# Side-chain changes in a nanobody against UPF0235 protein Shel_02050

The target is UPF0235 protein Shel_02050 from *Slackia heliotrinireducens*.

Target sequence: MISDTLGPMSSDVTQIPIHATPKAQRNAVAGVKADDTGRLEVQVRVTVAPEGGKANKAVCETLAKAIGVSKSKVSIVRGETSRHKMAQVEAPSADIEAWMDGLPRL

Starting nanobody, numbered sequentially along the chain: QVQLVESGGGSVQPGGSLRLSCVVSGYTSSIYMVGWFRQVPGKGLEWVSGILRRSGNAYYADSVKGRFTISQDNAKNTVYLQMNSLKPEDTAMYYCAAKDRSDSFSNEYDYWGKGTQVTVSS

Modelled complex:
Amino acid sequence: MISDTLGPMSSDVTQIPIHATPKAQRNAVAGVKADDTGRLEVQVRVTVAPEGGKANKAVCETLAKAIGVSKSKVSIVRGETSRHKMAQVEAPSADIEAWMDGLPRL
Amino acid sequence: QVQLVESGGGSVQPGGSLRLSCVVSGYTSSIYMVGWFRQVPGKGLEWVSGILRRSGNAYYADSVKGRFTISQDNAKNTVYLQMNSLKPEDTAMYYCAAKDRSDSFSNEYDYWGKGTQVTVSS
């Protein structure tokens, strides 16, 4: 589920829809693409195999680096075993919107 | 109250073009994104394209990418869908929809137009 044992840590928490691609050539945020329902998903590529825990850790680390926040501020709250995930980032939604607007449009 | 009115639908032969318009009125400053959806009778809604009001960034379903272009004229509060290289599979009722800024990352659109019919046939 979205909630964990700690719950929200601050008023500045934003959830980001993610599409993760394992076994890529490099760890990167590739851009933004709409899914089949029109939801904008941040496309995250990671080098590791799709094994749940390692892929999720790599996704969070890759996102944190791209956004410019500490690794501890990013977690996966939904879709831990799916390529379609929900990440949670401790950052204001306006900052995340602006960051996403600057990404390549795929 | 936000209202959306579509126009520009019609009949065209395969390979033809149409331009749809969506006039957005009311409290338009709250609008985050405007999208186009389509529906063939007896089938579900299909998302076609969307545009972010602030940045003008445009996004497309794979089925229309390269053929359709979404754009906006904020001075006229109008969003356009230029549809080129039309195929019979593009035949549908086309709806304009708008998403409120208060829930930017949800997949729910808050306001819907009545639709405009597009028919592509020989």

All structures and binding effects here are computed, and none is measured.

## Trial 1: N57H and F105T

With N57H in CDR2 and F105T in CDR3, predicted affinity is far lower, so the starting design remains the baseline. Histidine still touches target D101 and R105 but loses asparagine's hydrogen bond to the D101 backbone. Threonine gives up phenylalanine's contacts with target T14, P17, E97 and M100 for a backbone hydrogen bond to target R78, and the pose shifts. Losing the large ring is a plausible cost, though either change could contribute.

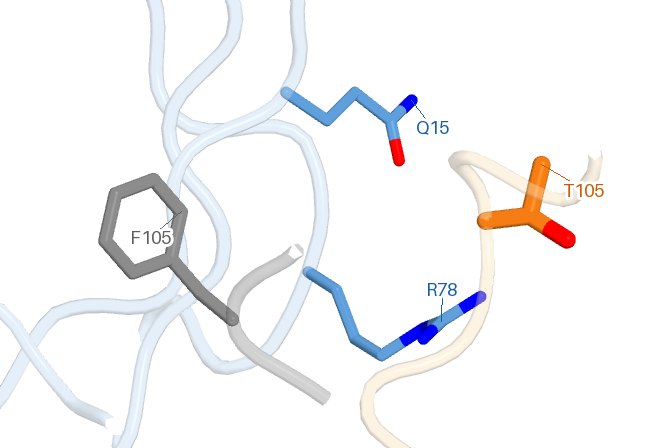
F105T near target Q15 and R78, with the old binder laid onto the new pose, the old side chain gray, the new one orange and target residues blue. Only one of the repeated predictions is pictured each time, with dashes for its possible hydrogen bonds; the text counts only contacts that most of the models share.

## Trial 2: Y32V and Y59L

Y32V in CDR1 and Y59L in CDR2 together score far below the baseline. Before the changes, binder Y32 rests against target E97, while Y59 spans target V32, L40 and R105. The variant cannot be placed reliably, so its contacts are unknown. Smaller aliphatic side chains may fail to cover the surfaces that the rings reach.

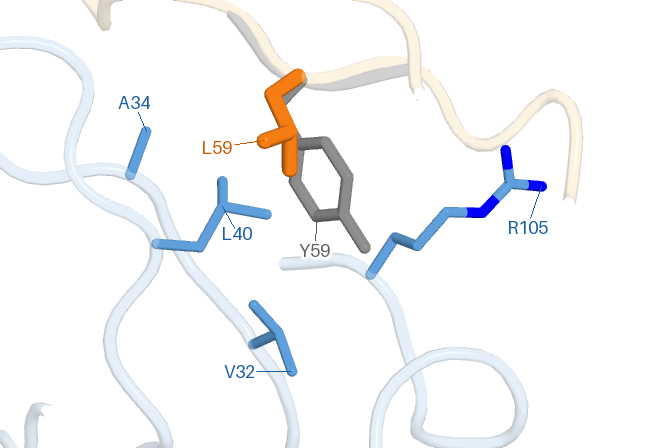
Y59L laid onto the earlier design's pose, with target V32, A34, L40 and R105.

## Trial 3: R53I

The CDR2 variant R53I is expected to be a stronger binder and becomes the baseline. Neither arginine nor isoleucine makes a lasting target contact here, so the effect appears indirect. Binder D103 and F105 gain backbone-to-backbone hydrogen bonds with Q15 on a target strand, and binder K65 no longer sits near the like charge of target K33. These gains may outweigh the lost hydrogen bond from binder S104 to target E97.

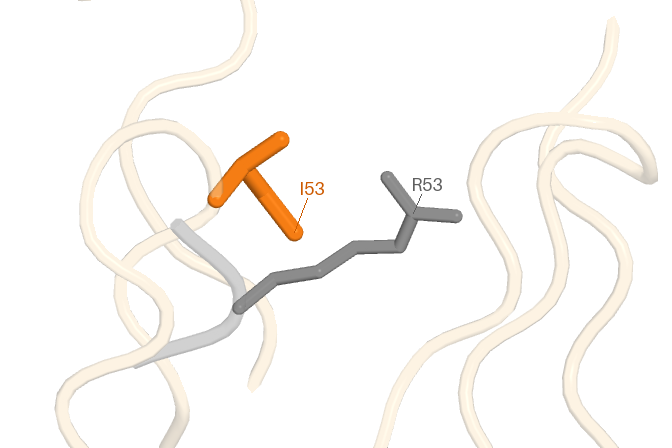
R53I, with no target residue close enough to be drawn.

## Trial 4: S102T

S102T in CDR3 is expected to hurt and is dropped. Serine only grazes target S93, and threonine has no consistent partner. The pose shifts, both backbone hydrogen bonds to target Q15 disappear, and binder F105 leaves target I96. Threonine's branched side chain may favor a different loop shape, which would explain how one added methyl group disturbs its neighbors.

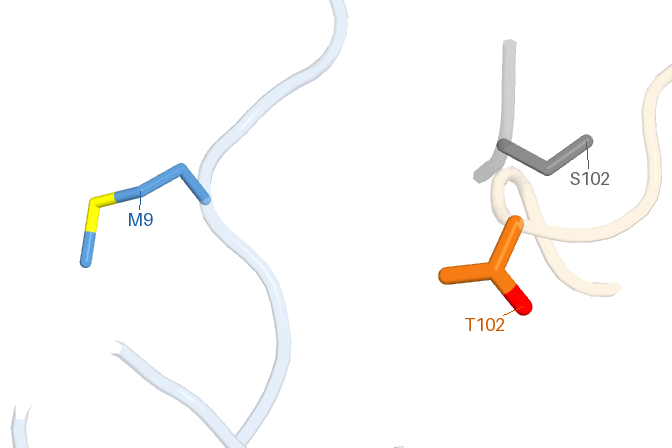
S102T, shown with target M9.

## Trial 5: M33T and F105Q

Pairing M33T in CDR1 with F105Q underperforms badly in silico, and neither is kept. In the baseline, binder M33 touches target L40, while F105 lies against target T14, I96, E97 and M100. No dependable pose emerges for the variant. Both changes replace hydrophobic side chains with polar ones, probably a poor match for leucine, isoleucine and methionine, but their separate costs are unknown.

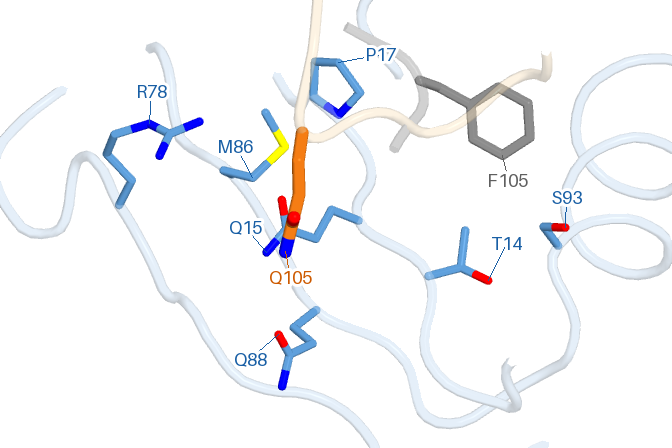
F105Q laid onto the earlier design's pose, with target residues including T14, Q15, P17 and S93.

## Trial 6: S104R and N107G

Predicted affinity is higher with the CDR3 changes S104R and N107G, and both enter the baseline. Serine only brushes target Q15 and M86, whereas arginine reaches a target helix, hydrogen bonding to S93 and forming a salt bridge with E97. Glycine loses asparagine's hydrogen bond to target T37 and keeps only faint contact with T37 and R39.

Elsewhere, binder D62 pairs with target K33, and binder K65 bonds to the backbone of target L106 while again approaching K33. The backbone bonds to target Q15 are lost, as is a salt bridge from binder R54 to target E97. Arginine's reach and charge offer a likely explanation for the gain, although glycine's flexibility may also matter.

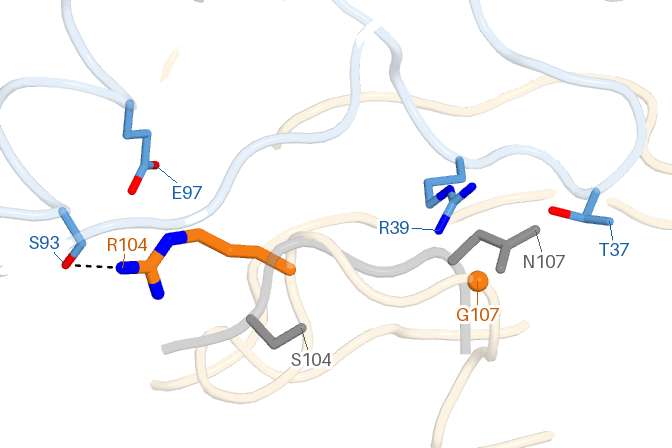
S104R and N107G with target T37, R39, S93 and E97, the old binder laid onto the new pose.

## Trial 7: R54F and G107R

R54F in CDR2 plus G107R is expected to give a much weaker binder, so the baseline stands. Binder R54 makes only glancing contact with target E97, as G107 does with target T37 and R39, and the variant's placement is too uncertain to interpret. Arginine at 107 might crowd the loop or repel R39, while phenylalanine at 54 removes a positive charge near an acidic helix.

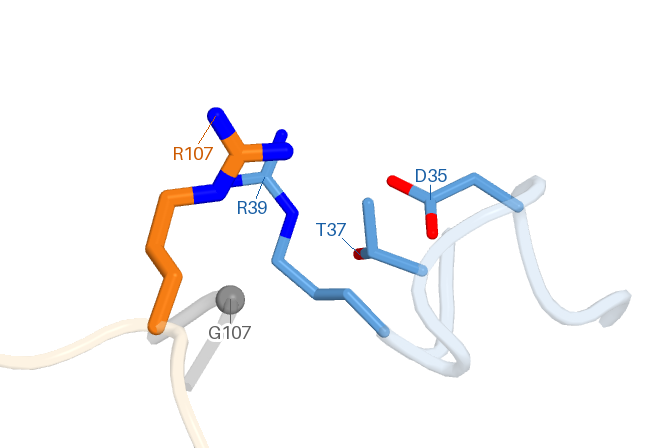
G107R laid onto the earlier design's pose, with target D35, T37 and R39.

## Trial 8: A58T

A58T in CDR2 scores about level with the baseline and is not adopted. Alanine and threonine both just skim target R105. The added hydroxyl finds no hydrogen bond on the target, which fits the lack of effect.

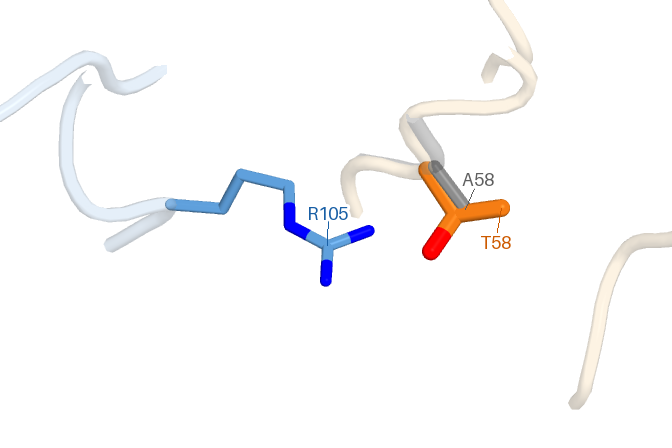
A58T beside target R105.

## Trial 9: K99I and E108R

K99I and E108R, both in CDR3, outperform the baseline in silico and are carried forward. Neither position holds a consistent target contact before or after. Binder F105 gains contact with target E97 and loses it with target P17, which hardly explains the result. Altered loop shape or charge balance could be responsible, and neither change can be credited alone.

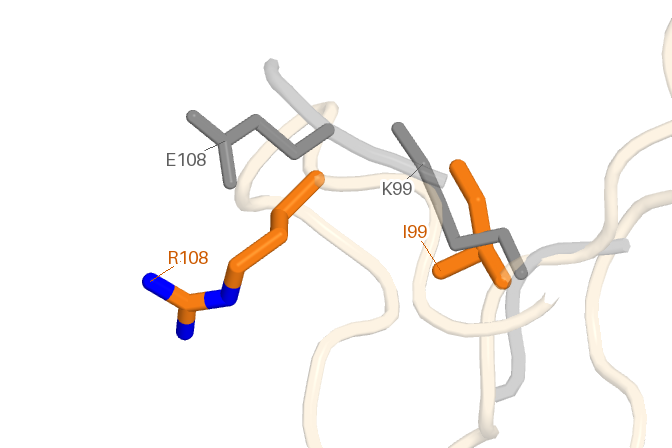
K99I and E108R, with no target residue near enough to be drawn.

## Trial 10: R101H

Predicted affinity is essentially unchanged by R101H in CDR3, so arginine stays. Its salt bridge with target E97 becomes a hydrogen bond from histidine. Binder R104 also settles against E97, while binder S55 loses contact with target D101. A hydrogen bond may be enough at 101 because R104 already supplies a countercharge to E97.

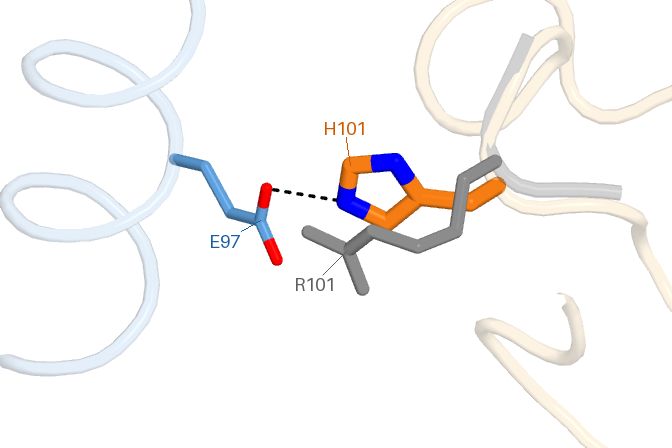
R101H beside target E97.

## Trial 11: Y59Q and R104K

The combination of Y59Q and R104K scores below the baseline and is set aside. Glutamine keeps target L40 but trades V32 and R105 for K33 and A34, bonding to the A34 backbone. Lysine preserves the salt bridge with target E97 and touches S93 without hydrogen bonding to it.

New hydrogen bonds form elsewhere, but binder N57 loses its bond to the target D101 backbone, and binder D62 its salt bridge with target K33. The cost may lie in losing tyrosine's broad face, arginine's wider set of hydrogen bond donors, or both.

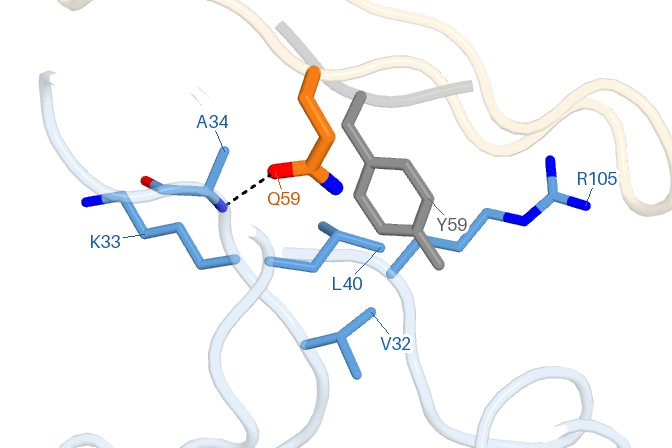
Y59Q among target V32, K33, A34, L40 and R105.

## Trial 12: A58N and R104W

A nanobody carrying A58N and R104W is expected to be a weaker binder, and the baseline is retained. Asparagine turns a faint contact with target R105 into a hydrogen bond. Tryptophan bonds to target S93 and covers T14, I96, E97 and M100, but cannot form arginine's salt bridge. Binder F105 meanwhile loses target T14 and I16, suggesting that the two aromatic side chains compete for one patch.

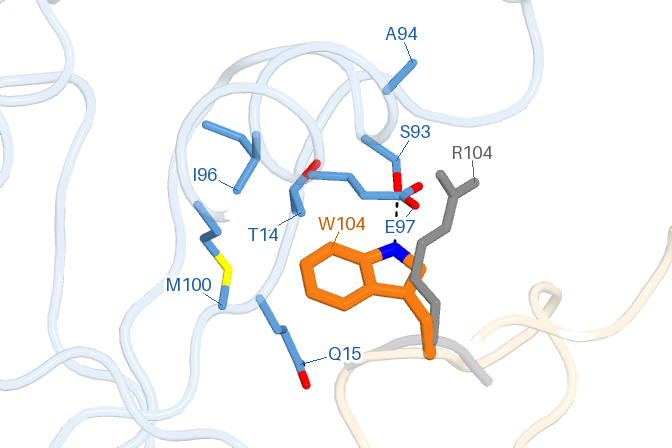
R104W with target residues including T14, S93, I96, E97 and M100.

## Trial 13: R101N and R104Y

Together, R101N and R104Y lower predicted affinity and are discarded. Both arginines form salt bridges with target E97 in the baseline. Asparagine makes no lasting contact, and tyrosine lies against E97 without the hydrogen bond to target S93. Binder Y32 also loses E97. Removing both positive partners of this glutamate is a likely cause.

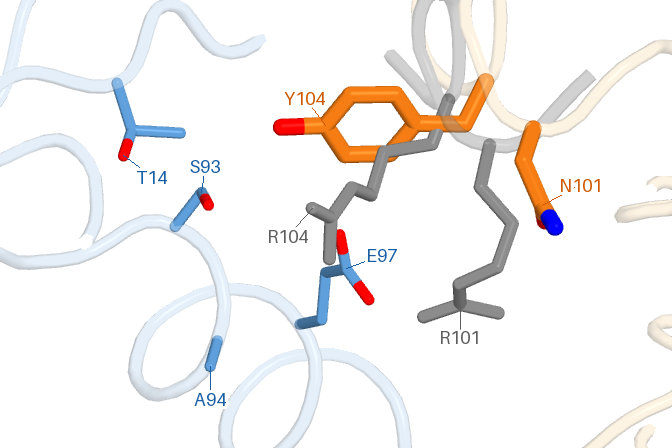
R104Y and R101N with target T14, S93, A94 and E97.

## Trial 14: Y109K

Y109K in CDR3 is expected to hurt severely and is not kept. Tyrosine only lightly meets target T37 and G38, yet the lysine variant has no reliable pose. Such slight contacts do not explain so large an effect. The ring may support the conformation of CDR3 in a way that a flexible, charged side chain cannot.

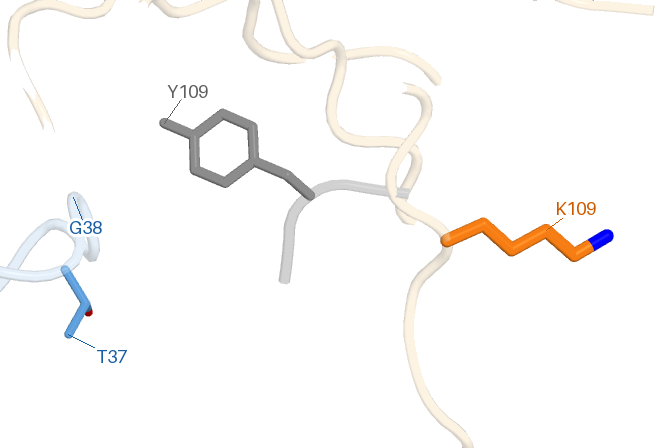
Y109K laid onto the earlier design's pose, with target T37 and G38.

## Trial 15: L52Y

L52Y in CDR2 underperforms in silico, so leucine remains. Leucine sits against target L40, whereas tyrosine contacts target E97 and D101 and hydrogen bonds to E97. Binder S55 and N57 gain hydrogen bonds to D101, and the A58 backbone gains one to target R105. Polar groups must shed water to form such bonds, so these may not repay the lost contact between the two leucines.

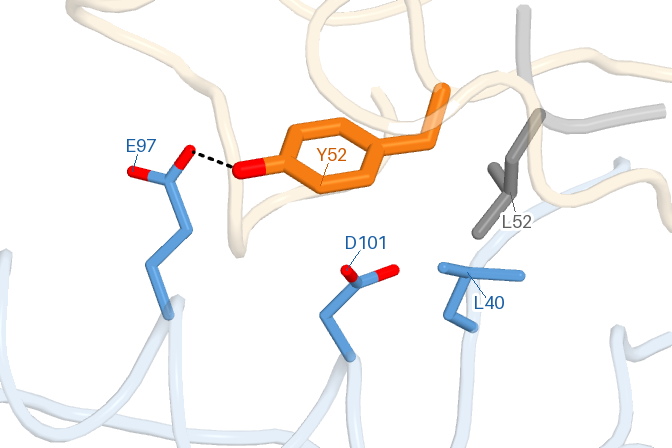
L52Y with target L40, E97 and D101.

## Trial 16: Y32D and G56P

Y32D with the CDR2 change G56P scores far below the baseline, and both are dropped. Aspartate loses tyrosine's contact with target E97, and proline loses glycine's slight contact with target R105. Binder R104 also loses its bond to target S93, and F105 leaves target I16 and E97. Aspartate may be repelled by E97, and proline may distort CDR2, but this trial cannot separate the two.

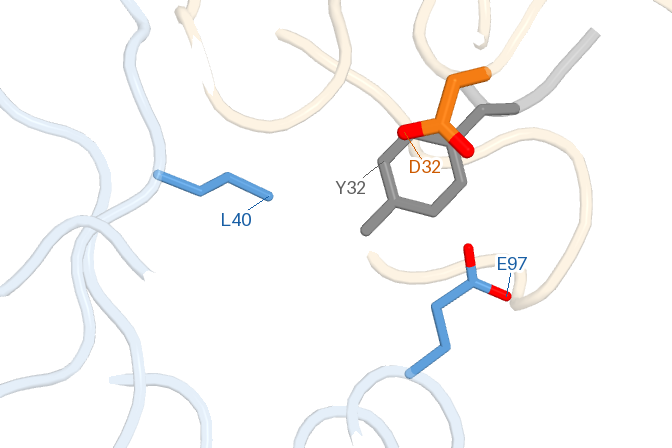
Y32D with target L40 and E97.

## Trial 17: T28I and R101Y

T28I in CDR1 and R101Y roughly match the baseline in silico and are not adopted. Position 28 has no persistent target contact with either side chain. Tyrosine lies against target E97 and replaces the salt bridge with a hydrogen bond, again suggesting that a neutral donor can serve at 101. Binder Y109 gains contact with target G38, while binder Y32 and S55 lose target E97 and D101, respectively.

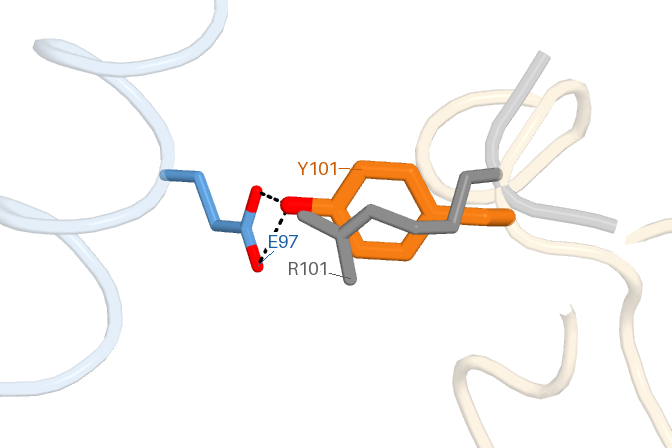
R101Y beside target E97.

## The final design

The best design carries R53I, K99I, S104R, N107G and E108R, and its predicted affinity is far higher than that of the starting nanobody. Its interface is modelled with confidence.

Final sequence: QVQLVESGGGSVQPGGSLRLSCVVSGYTSSIYMVGWFRQVPGKGLEWVSGILIRSGNAYYADSVKGRFTISQDNAKNTVYLQMNSLKPEDTAMYYCAAIDRSDRFSGRYDYWGKGTQVTVSS

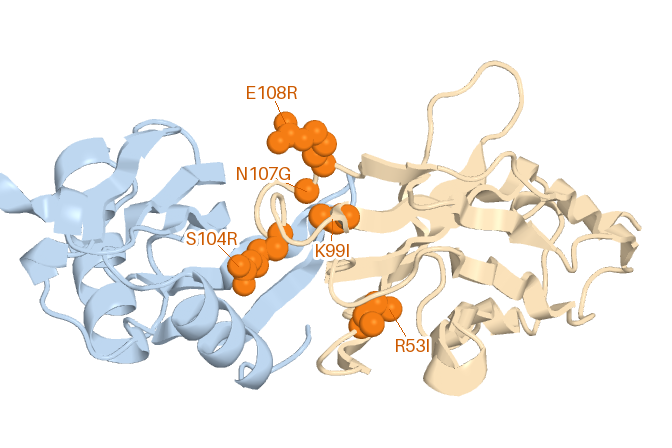
The whole final complex, with the target pale blue, the binder pale orange and side chains that differ from the start as orange spheres.

## What this target wants from a binder

The predictions favor positive charge and hydrogen bond donors facing target S93 and E97. Arginine at binder 104 engages both, and designs with lysine, tryptophan or tyrosine there score lower, though each carries a second change. Binder 101 is more tolerant, accepting histidine or tyrosine while R104 is present.

They also favor keeping two hydrophobic areas covered. Binder F105 supplies an aromatic ring for the patch around target I16, I96 and M100, while binder M33, L52 and Y59 gather around target L40. At the edges, framework W47 meets target A34, T37 and G38, binder N57 bonds to the target D101 backbone, and binder D62 pairs with target K33.

Designs fare worse in the models with polar replacements for F105, smaller residues at 32 or 59, tyrosine at 52, or both arginines removed from beside target E97, although only L52Y is tested alone. Extra hydrogen bonds do not guarantee a gain. Binder positions with little direct contact also deserve care: the predictions favor isoleucine over arginine at 53, serine over threonine at 102 and, strongly, tyrosine over lysine at 109.